# Redesigning a minibinder against a PEP-CTERM/exosortase system-associated acyltransferase

A phenylalanine follows three arginines in a loop of this Rhodospirillales acyltransferase, and the starting 79-residue helical minibinder touched it from two helices.

Target sequence: MSELRLVDLFHHHFEVAEATTDELKLKAFRLRYQVYCVENSFEPKNLEGLERDIYDGHSLHGLLIHRASGNVAGGVRLVRSRPNDPLRSFPLQEFSDDPAFCDRRRFPLAHTAEVSRFAISRDFRRRFSDTAYGDNSPGRPLVMQHITLGLMRAIMEISRAHDITDWLAVMEPALLRLLQRVGIFYAPIGGLIEHHGLRQPCAANIEEMVATSREHNFDCYEVMTDSGRLAERRTLVAA

Starting binder: SEMEEKFRKALKEIREIGPKNLEELIEMLKEFVRENNLTHQEAFDLVYMLVDELPDLDFSLKEIFIILFELDKVVEEQQ

In silico complex, binder last:
Amino acid sequence: MSELRLVDLFHHHFEVAEATTDELKLKAFRLRYQVYCVENSFEPKNLEGLERDIYDGHSLHGLLIHRASGNVAGGVRLVRSRPNDPLRSFPLQEFSDDPAFCDRRRFPLAHTAEVSRFAISRDFRRRFSDTAYGDNSPGRPLVMQHITLGLMRAIMEISRAHDITDWLAVMEPALLRLLQRVGIFYAPIGGLIEHHGLRQPCAANIEEMVATSREHNFDCYEVMTDSGRLAERRTLVAA
Amino acid sequence: SEMEEKFRKALKEIREIGPKNLEELIEMLKEFVRENNLTHQEAFDLVYMLVDELPDLDFSLKEIFIILFELDKVVEEQQ
């Protein structure tokens, strides 16, 4: 019983999927609506019951699916660059002018994406109250950790498939602390900003982040990288 | 709801009995899953409520996944 690895238990309970079909994308947009429009007043409600924005057109969408129920447990978005309009690629560019985000050697446009629209399904949080993310229940952070780790696995899978090497983000400090508990560290870039409350602009080089995670929380590193598979160097096809 | 009341009754009994270890707790939860013919989602709901209502048990992430894994076996047996 205790001989099972955390990664094996994760694979039993959850499936990662990139939302490549209209049906799957609608699941992502409905989950975002519930979290961002209904539970939190971050975005305006609408009659469609979908939360979408101008960045979705150049984005990749990840879903975490609970295998046993078939229910969506969470979602996350990777916003890619717009090579023809690089200064209007990422949502964070609306809120931060820190010159580090313009360093194309550190953040090459073709290989950099912004992580956004991190959402955990209400069905996989607290059942018996309609509390938003950040519930003070002692058990709630622990349940949130496994879904959060699963969403990191989702963007690892998508990033590998799409040759993304660096993540940008603008995160609530609470989400950064939750990620730290599972061994995932983003580097702050600049100071806190005001956007639907306090937010921390930050970044992670995926290779460096995984190496740090391996040292700090090996079990969670295994979940995030599929025991290292997602951190392996790609074999380039010769021209 | 009727299922919520059943869950709260089960958690009260667990609190009163005070299982000695994870294995005893799992067997009590398996019995409850069988008696009430829970679905996979309902088994997940039970574990979430357990973690929330009995914080002194101080479960690790791995222990939560082990409990869910064992309960899923019982749900599958009933299907």

That residue was the target's F128, met by binder helices 1 and 3, while helix 4 lay near the target's N-terminus. All structures and outcomes here were computed from models of the interface rather than measured. Each design was built on and compared with the best so far, called the reference.

## K62F

Binder K62, in helix 4, hydrogen-bonded to the backbone of target S2 and L4. With phenylalanine there, the model judged binding less likely, and lysine stayed. The complex could not be placed reliably, perhaps because phenylalanine cannot donate those bonds.

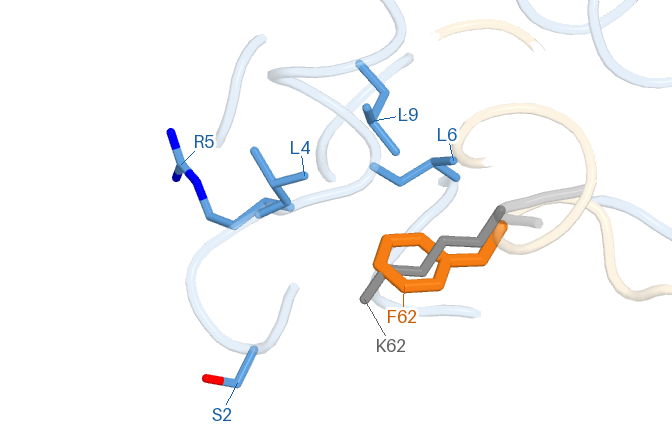
K62F near target S2 and L4, with the old side chain gray, the new one orange and target residues blue. Only one of the repeated predictions is pictured each time, with dashes for its possible hydrogen bonds; the text goes by what most predictions agree on, which may be fewer bonds.

## Q41M

In helix 3, Q41 hydrogen-bonded to target N71 and touched F124. The methionine design was predicted to bind far more tightly and became the reference. M41 lay against target S69, D123 and F124, suggesting that a flexible nonpolar chain suited this patch better than an amide.

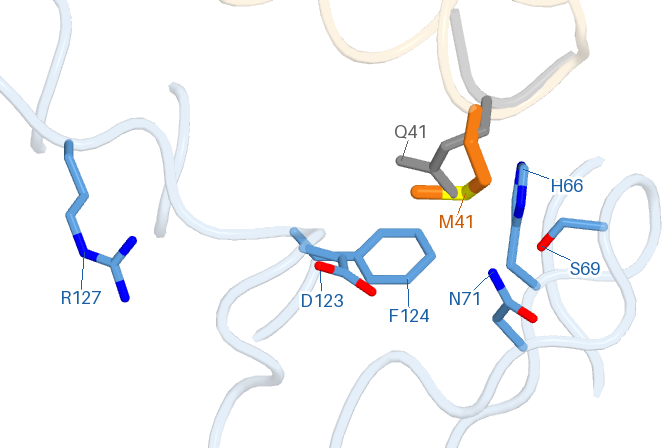
Q41M among target S69, N71, D123 and F124.

## L61M

L61, in helix 4, contacted target L142 and H146. The modelled interface improved with methionine, which was carried forward. M61 met target Q145 and H146, its backbone hydrogen-bonding to the latter. An unbranched chain may have fitted this target helix more easily.

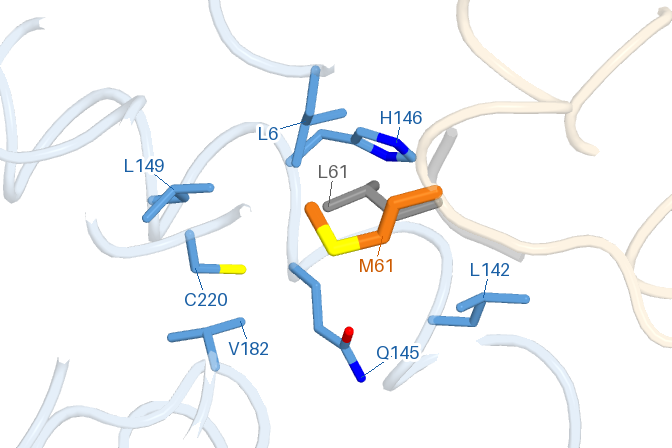
L61M beside target L142, Q145 and H146.

## F69Y

F69, in helix 4, rested on target M1 and H12. Tyrosine left predicted affinity about the same and was not kept. Y69 touched only H12, and its hydroxyl apparently found no partner.

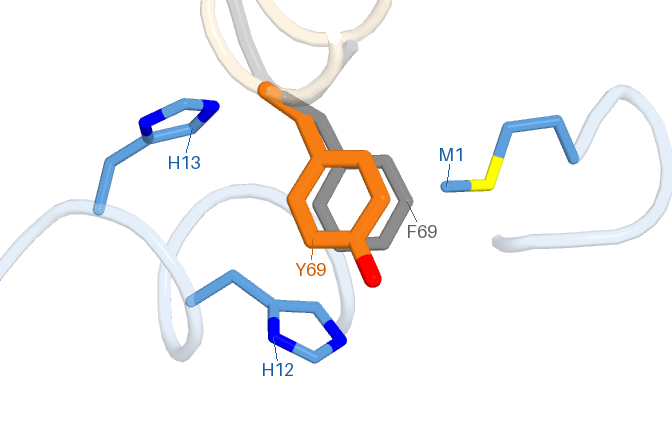
F69Y with target M1, H12 and H13.

## E4M

The binder's E4, in helix 1, leaned on target F128. Methionine made little difference to the modelled interface, so the reference stood. It touched the same ring, suggesting that this contact did not depend on charge.

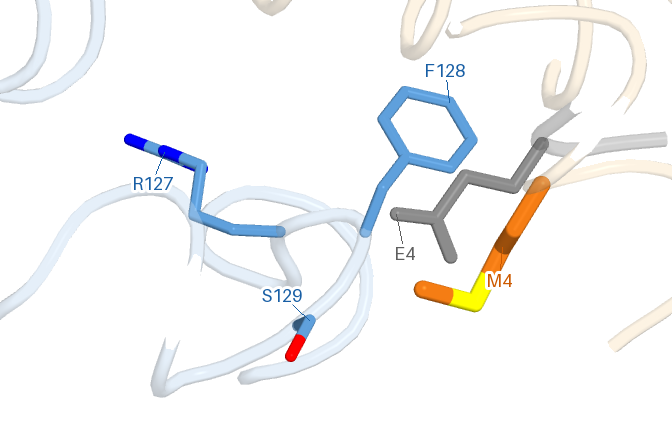
E4M near target R127, F128 and S129.

## Y48H, I64F and K73Y

Y48, in helix 3, touched target V143 and hydrogen-bonded to H146. In helix 4, I64 met target L142 and H146, while K73 had no consistent partner. The design was about as likely to bind, by the model, and was set aside. H48 reached target R125, R126 and V143, and F64 met V143 and H146, possibly offsetting lost hydrogen bonds.

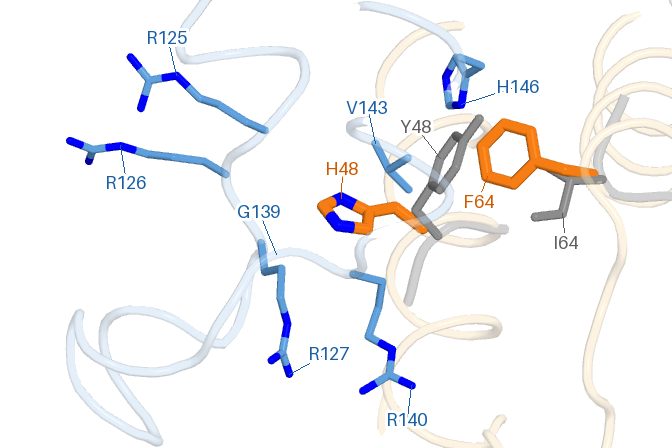
Y48H and I64F with target R125, R126, V143 and H146.

## L68I

L68, in helix 4, only grazed target H13. Isoleucine was expected to reduce affinity greatly, and leucine remained. I68 actually made fuller contact with H13, and other contacts appeared, so the contacts do not explain the loss.

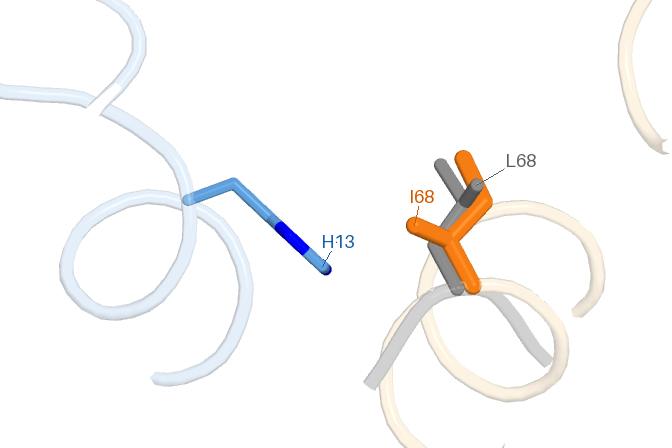
L68I beside target H13.

## F65Q

F65, in helix 4, nestled among target L6, L9, F10, H13, F14 and H146. Predicted binding hardly changed with glutamine, which was not adopted. Q65 still touched L9, H13 and H146, and its new hydrogen bond to H146 may have compensated for the missing ring.

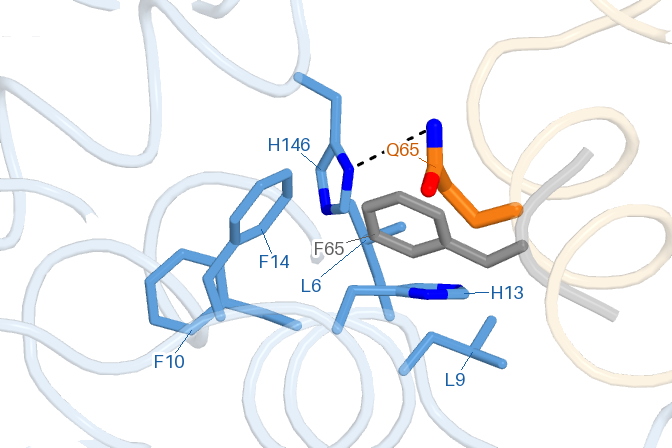
F65Q among target L6, L9, F10, H13, F14 and H146.

## S1Y, H40L and M49D

The binder's terminal S1 brushed target F128, while H40 and M49, in helix 3, contacted target A68 and F128 respectively. By the model, this design was far less likely to bind, and it was dropped. No dependable arrangement emerged. A carboxylate against F128 could be costly, but no replacement was tested alone.

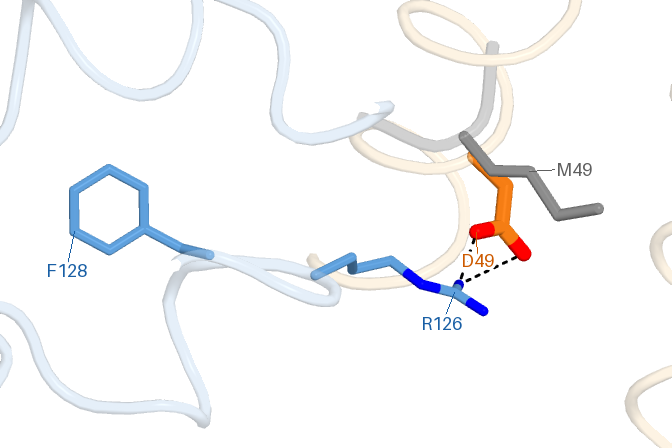
M49D near target R126 and F128.

## M61G

Binder M61 lay against target Q145 and H146. With glycine the modelled interface deteriorated sharply, so methionine stayed. G61 scarcely reached the target, and binder Y48 lost its hold on H146. Since leucine also fared better, this position probably needed nonpolar bulk, and glycine may have loosened the helix too.

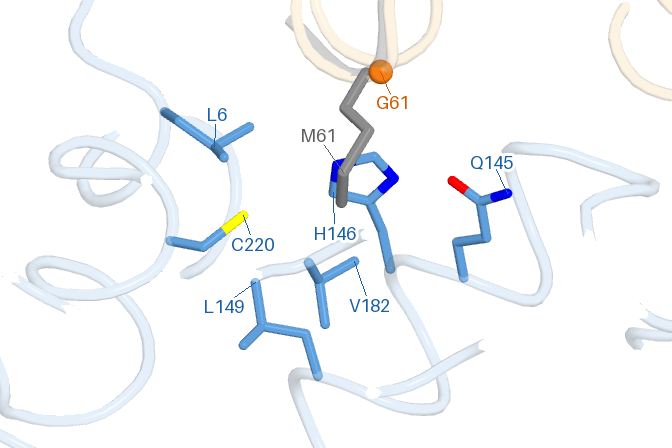
M61G with target L6, Q145, H146 and L149.

## D72S

D72, in helix 4, skimmed target H13 and A68. The serine design was predicted to bind more weakly and was discarded. S72 hydrogen-bonded to target H12, but binder M61 and K62 each lost a hydrogen bond, which may have outweighed that gain.

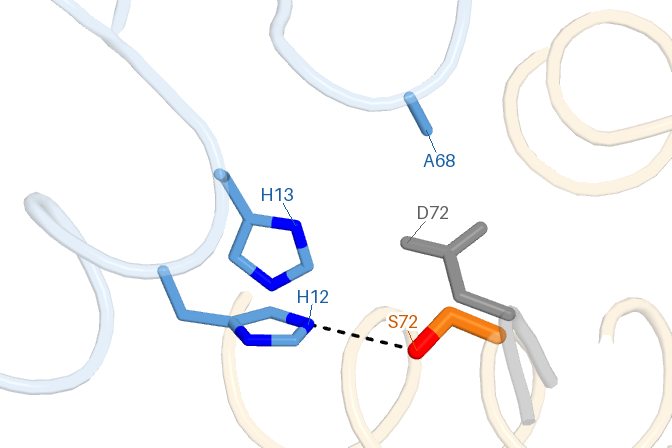
D72S near target H12, H13 and A68.

## I64F, F65Y and L68E

Along helix 4, I64 touched target L142 and H146, F65 occupied the patch around target F10, and L68 grazed target H13. Expected affinity stayed roughly level, leaving the reference in place. F64 met target L142 and V143, Y65 lost target L6, F10 and F14, and E68 rested on H13. Gains and losses may have cancelled.

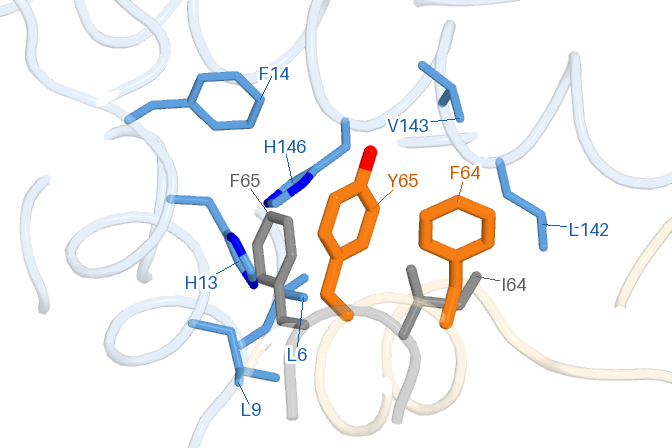
F65Y and I64F among target L9, H13, L142, V143 and H146.

## F7R, Y48I and L68F

F7, in helix 1, contacted target F128, Y48 engaged target V143 and H146, and L68 lay just within reach of target H13. Binding became much less likely, by the model, and none was kept. The binder's placement was uncertain. Removing aromatic contacts might be responsible, although the individual effects cannot be separated.

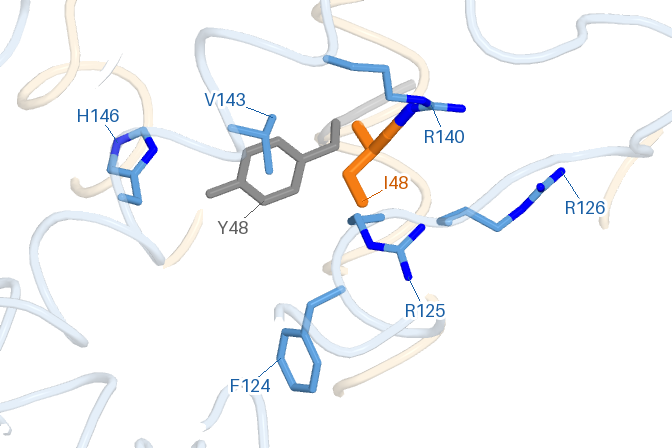
Y48I near target R125, V143 and H146.

## E4D, F44L and L68K

Binder E4 touched target F128, F44 in helix 3 met target F124, and L68 brushed target H13. Together the replacements were expected to reduce affinity, and the reference held. D4 formed a salt bridge with target R127, L44 kept F124, and K68 lay on H13. Shrinking residue 44 is one possible cause, as is changing residue 68.

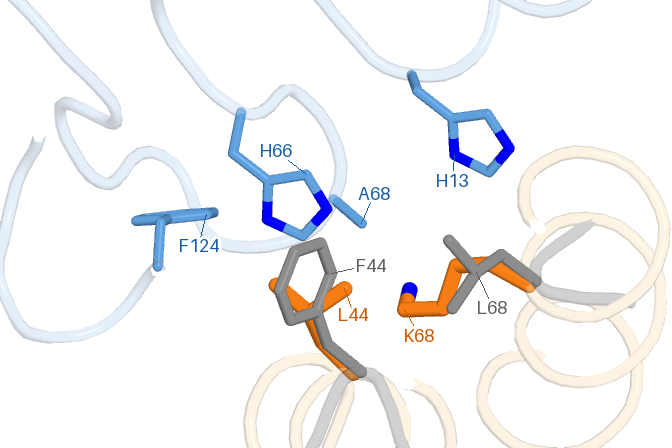
F44L and L68K with target H13, H66, A68 and F124.

## V51A

V51, in helix 3, sat against target L142. Alanine was predicted to tighten binding greatly, giving a new reference. A51 itself hardly reached L142, but binder F44, Y48 and D52 gained contacts with target H66, L142 and P141 respectively. A small, helix-favoring residue probably let its neighbors settle better, even though binder M61 lost its backbone hydrogen bond.

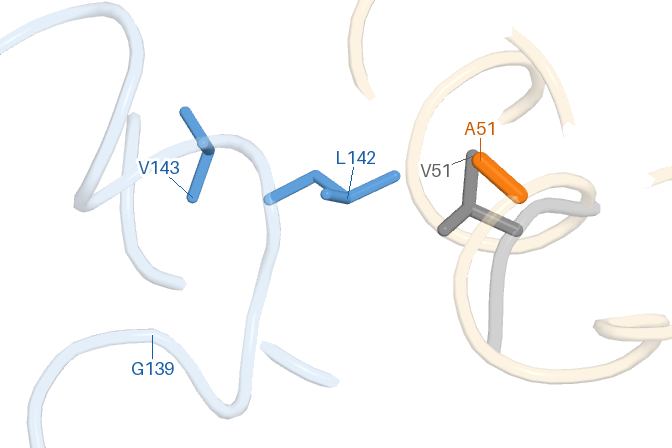
V51A beside target G139, L142 and V143.

## E4D, E53I and F69W

Binder E4 and F69 contacted target F128 and H12 respectively, while E53, in helix 3, had no lasting contact. The modelled interface neither improved nor deteriorated appreciably, and the design was passed over. D4 kept F128, I53 grazed it, and W69 touched target L9 and hydrogen-bonded to H12. These additions apparently brought little net benefit.

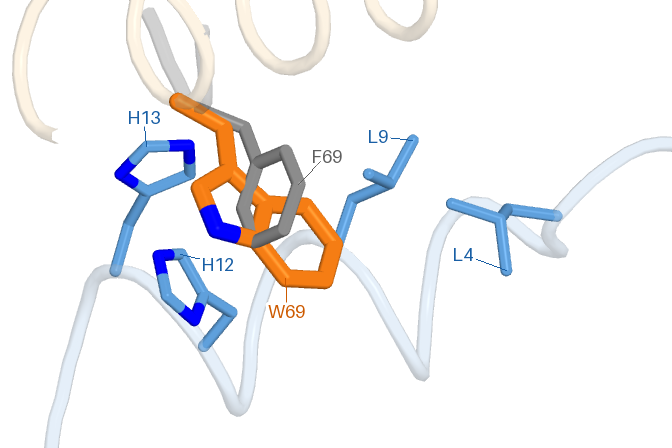
F69W near target L4, L9, H12 and H13.

## L11F, F44W and D45N

L11, in helix 1, had no regular target partner. Binder F44 touched target H66, F124 and V143, and D45 formed a salt bridge with target R126. This combination was expected to enhance affinity and became the reference.

F11 reached target F128. W44 added target F14 and I147 and hydrogen-bonded to the F124 backbone, while N45 bonded to the backbone of target D123 and R126. The larger rings and new hydrogen-bond donors plausibly helped, but no single replacement can take the credit.

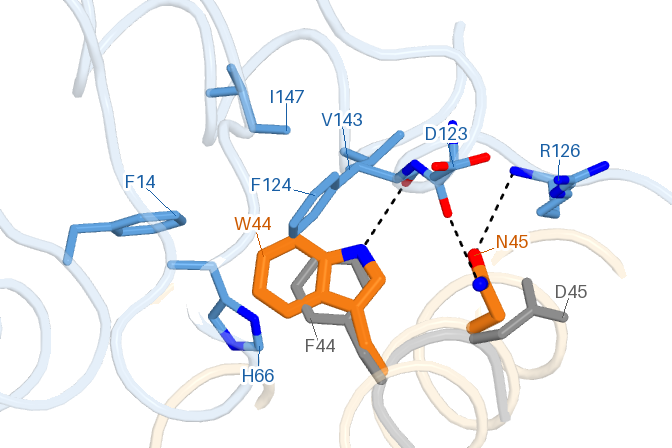
F44W and D45N among target F14, H66, D123, F124, R126 and I147.

## The final design

The best design carried L11F, Q41M, F44W, D45N, V51A and L61M. It was predicted to bind far more tightly than the starting binder, with a confidently modelled interface.

Final binder: SEMEEKFRKAFKEIREIGPKNLEELIEMLKEFVRENNLTHMEAWNLVYMLADELPDLDFSMKEIFIILFELDKVVEEQQ

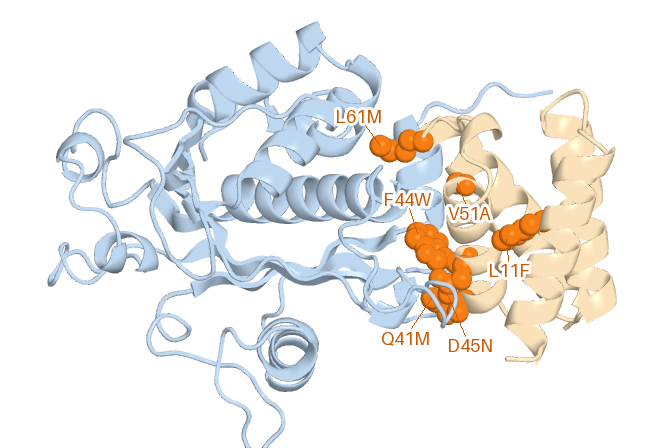
The final complex, with the target pale blue, the binder pale orange and the replaced side chains as orange spheres.

## What this target wants from a binder

The predictions favored flexible methionines at binder position 41, against target F124, and at 61, against target H146, together with a small alanine at 51. Each was supported by a single replacement. As a group, they also favored an aromatic ring at 11, joining binder F7 and M49 around target F128, with tryptophan at 44 and asparagine at 45 bonding to the target's loop backbone.

Binder Y48 and F65 both met target H146, and K62 supplied a donor to the target's N-terminal backbone. Position 65 tolerated glutamine despite its extensive contacts, while positions 4 and 69 accepted alternatives without benefit.

The models disfavored glycine at 61, phenylalanine at 62, isoleucine at 68 and serine at 72. With less certainty about the cause, they also disfavored combinations that put a charge at 7 or 49 or shrank residue 44.